Nanobody variants against a Lokiarchaeota thioredoxin family protein

This site on a thioredoxin family protein from Candidatus Lokiarchaeota poses a mixed chemical problem: exposed hydrophobic side chains lie among acidic and polar ones on a helix, with loops and a strand alongside. A binder has to cover greasy surface while accommodating polar groups that otherwise face water.

Target sequence: MDQTNEKLKVDIYVPLDACACEWDKFINRVFETLTPYLNFIDYNTKNLNSEEAYNLNLHGKCVVIEGKKVISASYLLKNEITNILKEKGLI

Starting nanobody (VHH): DVQLVESGGGLVQPGGSLRLSCAASGFTSDSYFLGWFRQAPGKEREFIGGINDFTGSASYAVSVKGRFTISRDNSKNTLYLQMNSLRPEDTAVYYCAAIDIRVTDSVSGFNYWGQGTLVTVSS

In silico complex, binder last:
């Protein structure tokens, strides 16, 4: 039953260097969406103004799942997270 | 700075109830999420649930079976965990934790932790 120890990498990219007023509603909405699944998620907040974000071709605040799937609209996040967790057998 | 102090742990028989308290102070903004975690011997810390100060609502991990209720004092200085129908599997150190959603570059997520309070469920 290794799947109970496998966590989904979820990175939230916001411009941490900018005024939080530009991104605080987005990050709060994302975190609220992730809260029921926190035991299955390796959650990280990352700077959109970084080499990592540039290399992923990120243009605005977003959520990146497993370093691959970019979700810019927070209303889509729940379905994406739950679908992946179901595919992994974690929920 | 942010300080979190748990209390209310102890020895309780199976089927019993216990209410834990977390005294929280030092918040500089309204962007904190306060939550409860537990860690049983030999296991990783497990998220139970918490309250987002921005939304004001309690949220629970999907794995929690509804025996636990999280609430907050009107002053917002005390977070509670009401545990009912306790079982030996609930034996753990219970932690109050907080994250400032605005300020994190950590891989762990939660930045502030209490020292923990031990709950032992045993006959």
């Amino acid at each position: 039953m290794d799947q109970t120890n496998e966590k989904l990498k979820v990175d939230i990219y916001v411009p941490l260097d900018a005024c939080a007023c530009e991104w605080d509603k987005f990050i709060n909405r994302v975190f609220e969406t992730l809260t029921p699944y926190l035991n299955f998620i390796d959650y990280n907040t990352k700077n959109l103004n970084s080499e990592e974000a540039y290399n992923l071709n990120l243009h605005g605040k977003c959520v990146v799942i497993e370093g691959k799937k970019v979700i810019s609209a927070s209303y889509l996040l729940k379905n994406e997270i739950t679908n992946i967790l179901k595919e992994k057998g974690l929920i | 700075d942010v300080q979190l102090v748990e209390s209310g742990g102890g020895l309780v028989q199976p089927g019993g109830s216990l209410r834990l308290s977390c005294a929280a102070s030092g918040f500089t903004s309204d962007s904190y999420f306060l939550g409860w975690f537990r860690q049983a011997p030999g296991k990783e810390r497990e998220f139970i649930g918490g309250i987002n100060d921005f939304t004001g609502s309690a949220s629970y991990a999907v794995s929690v079976k509804g025996r636990f209720t999280i609430s907050r004092d009107n002053s917002k200085n005390t977070l509670y965990l009401q545990m009912n129908s306790l079982r030996p599997e609930d034996t753990a150190v219970y932690y109050c934790a907080a994250i400032d959603i605005r300020v994190t570059d950590s891989v762990s997520g939660f930045n502030y932790w209490g020292q923990g309070t031990l709950v032992t469920v045993s006959s």

All structures and binding outcomes here are computed, and none is measured. Residues are numbered sequentially along each chain, not by an antibody scheme.

At the start, binder F33 in CDR1 and I99, I101 and F110 in CDR3 gather around target F31, while binder R102 forms a salt bridge with target D24. CDR2 meets the same helix, and the binder's framework residues F47 and V62 reach the loop after it. Each variant is compared with the working design, the best one so far.

1. I101L with T104S, both in CDR3, is expected to enhance affinity. Leucine keeps isoleucine's contacts with target N28 and F31 but gives up I27. At binder position 104, threonine grazes target L16 and T45, and serine only T45. Leucine's different branching may fit the helix better, though neither mutation is tested alone. Both enter the working design.

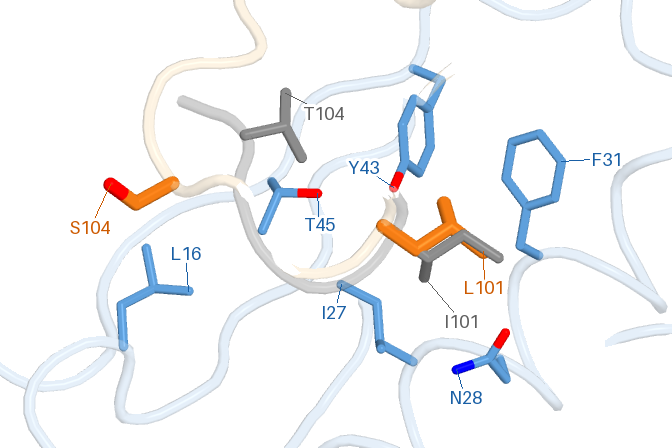
I101L and T104S, with old side chains in gray, new ones in orange, and target L16, I27, N28, F31, Y43 and T45 in blue. Here and below, any dashes link polar atoms that lie close in one sampled model; the description keeps to bonds found in a majority of the models.

2. With F54S in CDR2 and S106Y in CDR3, the nanobody is far less likely to bind, by the model. Binder F54 rests against target K25 and N28, while S106 only brushes target Y43 and N44. The variant has no reliable predicted pose, so lost aromatic cover and crowding by tyrosine are only possible causes.

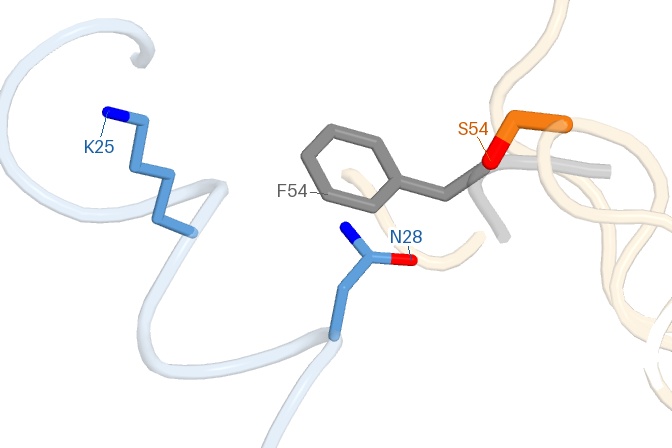
F54S laid onto the earlier design's pose, beside target K25 and N28.

3. N52R in CDR2 and R102G in CDR3 are expected to reduce affinity sharply. Binder N52 lightly touches target N28, whereas R102 lies against target A20 and W23 and pairs with D24. The model cannot place the variant confidently. Glycine removes that charge pairing and may loosen the loop, though the bulky new arginine could also contribute.

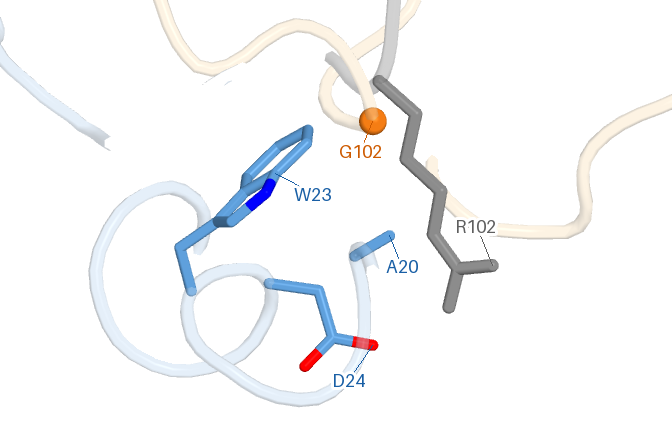
R102G laid onto the earlier design's pose, with target A20, W23 and D24.

4. S59Y in CDR2 plus V107I in CDR3 makes binding much less likely, by the model. Binder S59 sits against target T35, and V107 has no steady partner at this stage. No dependable pose emerges. Tyrosine may be too large for the space by the helix, but its effect is not isolated.

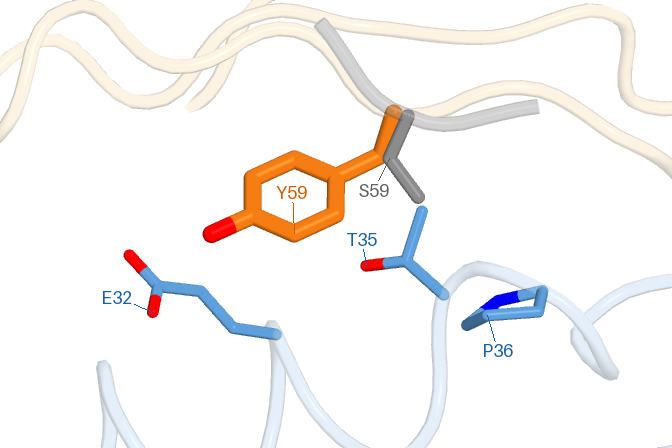
S59Y near target E32, T35 and P36.

5. For F33V in CDR1 with T55Y in CDR2, the prediction is a large loss of affinity. Binder F33 covers target F31 and T35, and binder T55 meets target E32. The variant's placement is uncertain. Valine probably lacks the reach of the aromatic ring, and tyrosine may add unwelcome bulk.

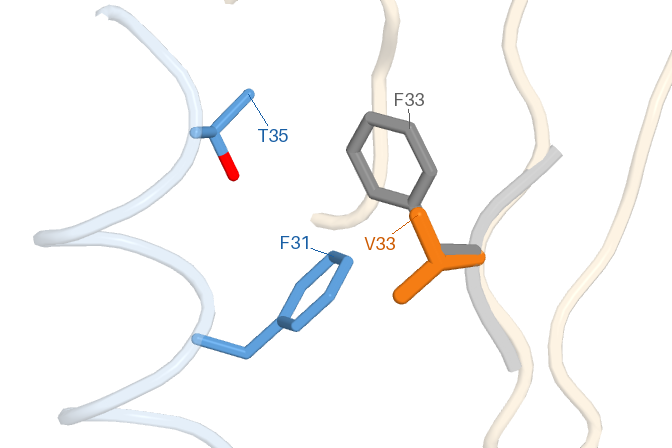
F33V on the earlier design's pose, with target F31 and T35.

6. D53W in CDR2 and S104K in CDR3 give a design that is more likely to bind, by the model. Neither residue at position 53 steadily contacts the target, and position 104 shifts its light touch from target T45 to L16. The larger changes lie elsewhere: binder V107 and G109 form backbone-to-backbone hydrogen bonds with target T45 and Y43, and binder S108 bonds to target N44. This strand pairing may outweigh the lost packing of binder F54 on target N28 and binder R102 on target W23. Both mutations are carried forward.

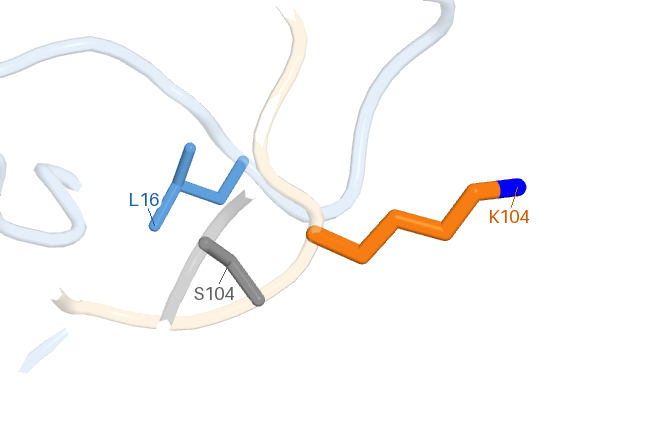
S104K beside target L16.

7. N52L with L101E is expected to reduce affinity greatly. In the working design, binder N52 now hydrogen-bonds to target N28, and L101 lies against target N28 and F31. The variant yields no trustworthy pose. A leucine side chain cannot make that hydrogen bond, and glutamate would bring a charge to hydrophobic surface, so either could be responsible.

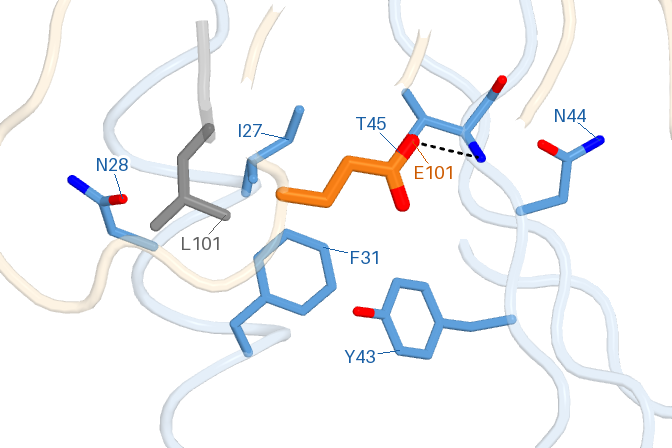
L101E with target I27, N28, F31 and Y43 to T45.

8. Combining N52S with S108E in CDR3 leaves the nanobody far less likely to bind, by the model. Serine only grazes target N28, and glutamate trades the hydrogen bond to target N44 for a light touch on D42 and Y43, where like charges may repel. The backbone pairing with the strand disappears, as does binder R102's packing on target D24. New helix contacts from binder F54 and T55 apparently do not compensate.

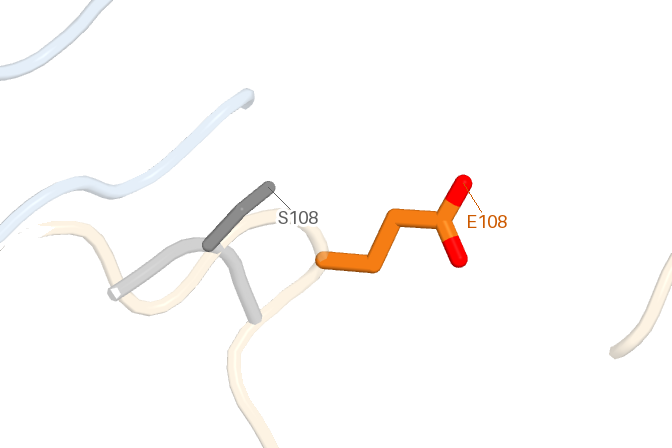
S108E, with the old binder laid onto the new pose.

9. F33L and L101K together bring a steep fall in predicted affinity. Both original residues contact target F31, with binder F33 also on target T35 and binder L101 on target N28. With no reliable pose to inspect, a reasonable inference is that removing a ring and adding a charge disrupts this hydrophobic cluster.

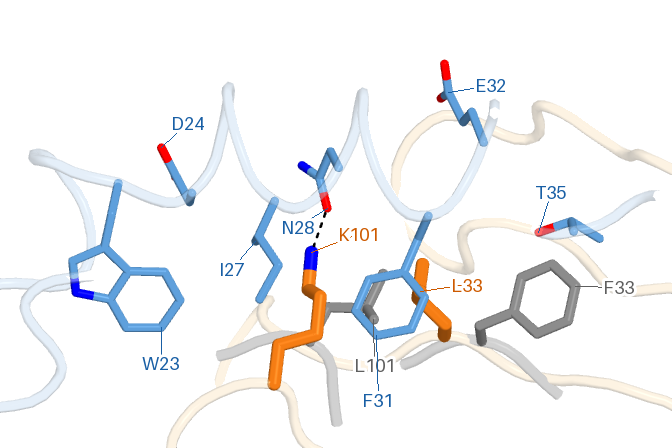
L101K and F33L with target residues including I27, N28, F31 and T35.

10. D105F with V107I, both in CDR3, is expected to reduce affinity. Where aspartate brushes target L16, phenylalanine settles on T45, but isoleucine loses valine's backbone bond to that same threonine. Binder I99 also loses its packing on target F31 and Y43, and R102 on target D24, although binder S108 gains a bond to target D42. The loop seems to shift at a net cost.

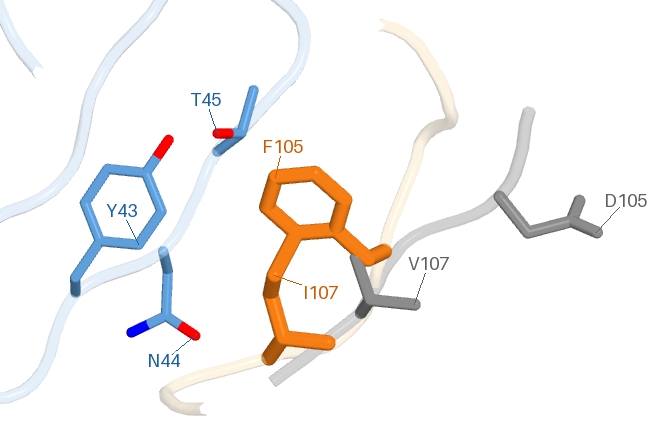
D105F and V107I by target Y43, N44 and T45, with the old binder laid onto the new pose.

11. With F33V and the CDR3 mutation F110L, binding is much less likely, by the model. Both phenylalanines press on target F31, with binder F33 also covering target T35 and binder F110 target L38. No confident placement results. Smaller side chains probably leave this patch poorly covered, consistent with variant 5, though F33V has a companion mutation in both cases.

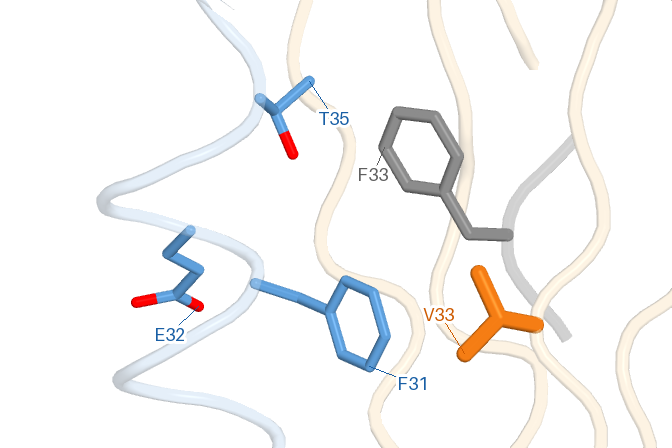
F33V with target F31, E32 and T35.

12. I99V and V103N, both in CDR3, are expected to enhance affinity. Each loosens its own contacts: position 99 now only skims target F31 and Y43, and position 103 exchanges packing on target T45 for a light touch on L16 and W23. Meanwhile binder K104 bonds to the backbone of target A18, and binder S106 and V107 gain hydrogen bonds to target T45, while G109 loses its backbone pairing with target Y43. The benefit may come from how the loop settles. The working design takes both mutations.

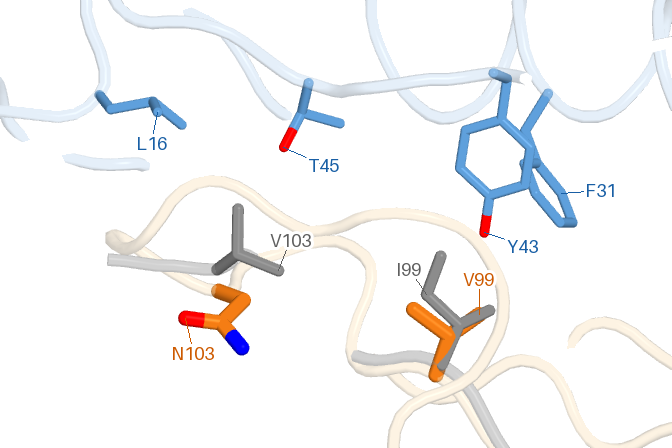
I99V and V103N with target L16, F31, Y43 and T45.

13. N52S with L101R makes the nanobody less likely to bind, by the model. Serine loses the hydrogen bond to target N28. Arginine makes its own bond to N28 and stays on target F31, but lacks leucine's contact with I27. Packing of binder F33 on target T35 and binder V107 on target T45 also goes, suggesting a poorer overall fit.

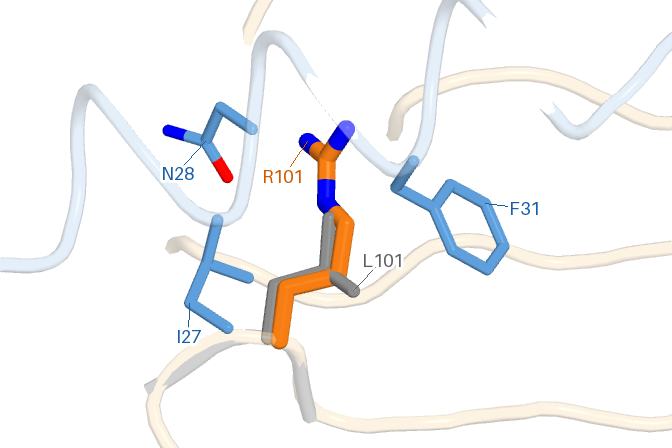
L101R with target I27, N28 and F31.

14. L101Y plus R102V is expected to reduce affinity severely. Tyrosine leaves target I27 but contacts F31 and hydrogen-bonds to N28 and, through its backbone, Y43. Valine rests on target W23 in place of arginine's contacts with A20 and D24. Bonds from binder K104 to target A18 and from V107 to target T45 also drop out. The lost salt bridge is a plausible cause, as in variant 3.

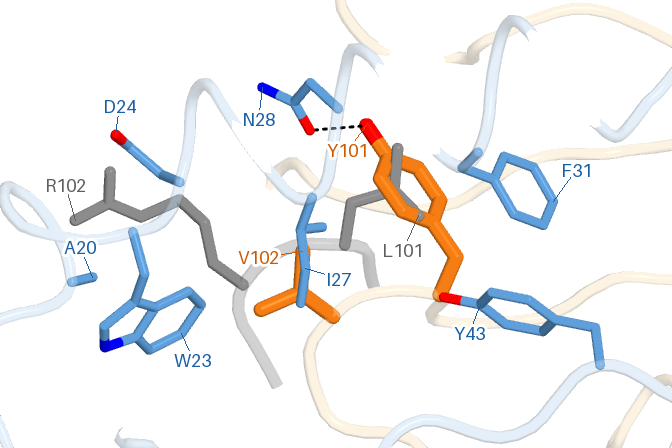
L101Y and R102V with target residues including W23, D24, N28, F31 and Y43.

15. N103S and D105E in CDR3 leave predicted affinity about the same. Before and after, binder position 103 only skims target L16 and W23, and position 105 target L16 and T45. Binder G109 regains its backbone pairing with target Y43 without evident benefit. These peripheral positions seem to tolerate similar polar residues, and the working design stays unchanged.

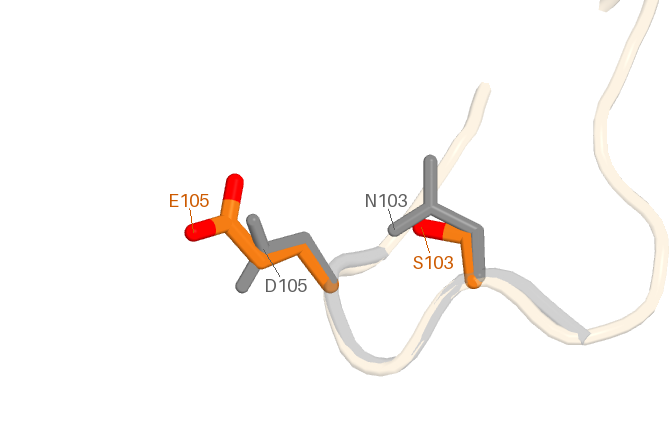
N103S and D105E on the binder.

16. S106T with V107N in CDR3 lowers the modelled likelihood of binding. Threonine loses serine's hydrogen bond to the backbone of target T45. Asparagine keeps the backbone pairing with T45 but not valine's packing or additional bond. Binder L101 also leaves target I27, and F110 leaves target L38, so a poorer fit at the strand may spread to the hydrophobic cluster.

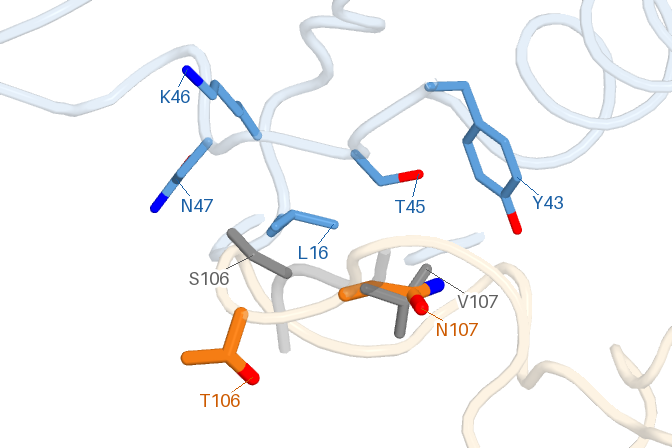
V107N and S106T with target L16, Y43, T45, K46 and N47.

17. F33W and K104V are expected to reduce affinity. Tryptophan retains target F31 and T35, adds E32 and hydrogen-bonds to N28, while valine trades lysine's bond to target A18 for packing on L16. Despite further gains elsewhere, binder S106 and V107 lose hydrogen bonds to target T45, and F110 comes off target L38. The added contacts apparently do not repay the disturbance to CDR3.

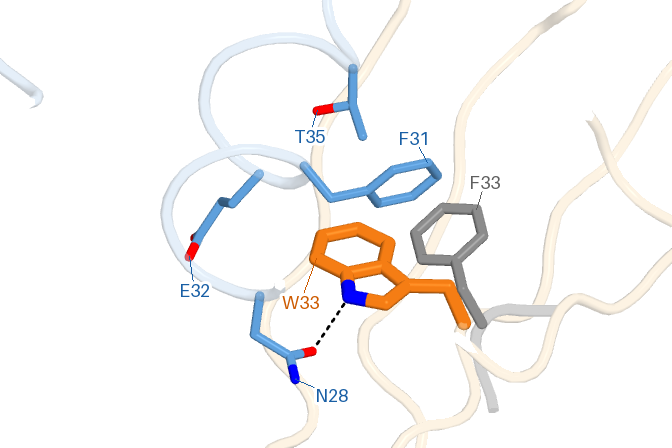
F33W with target N28, F31, E32 and T35.

The best design is variant 12, which carries D53W, I99V, I101L, V103N and T104K relative to the start. By the model, it is far more likely to bind than the starting nanobody, and its interface is predicted with confidence.

Final sequence: DVQLVESGGGLVQPGGSLRLSCAASGFTSDSYFLGWFRQAPGKEREFIGGINWFTGSASYAVSVKGRFTISRDNSKNTLYLQMNSLRPEDTAVYYCAAVDLRNKDSVSGFNYWGQGTLVTVSS

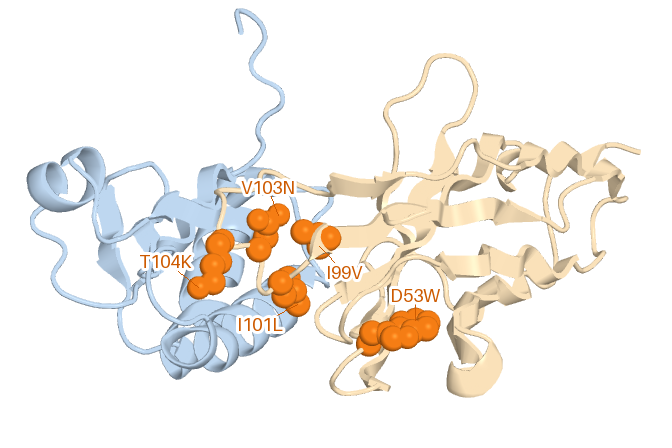
The final complex, with the target in pale blue, the binder in pale orange and side chains that differ from the start as orange spheres.

The predictions favor hydrophobic cover for target F31 and its neighbors I27, T35 and L38, supplied by phenylalanines at binder positions 33 and 110 and leucine at 101. Around that cluster they favor matched polar groups: arginine at 102 for target D24, asparagine at 52 for target N28 and a small serine at 59 for target T35. Binder F47 and V62 hold the loop from target P36 to N39, though no variant tests them.

Along the target strand from Y43 to T45, the model prefers a closely fitted CDR3, with serines at 106 and 108, valine at 107 pairing its backbone with target T45, and lysine at 104 reaching target A18. Conservative polar changes at binder 103 and 105 appear neutral. Because every variant changes two residues, these individual preferences remain inferences. With that limit, the predictions argue against shrinking the aromatic residues, placing charge against target F31, removing the salt bridge, or gaining side-chain contacts at the expense of hydrogen bonds to the strand.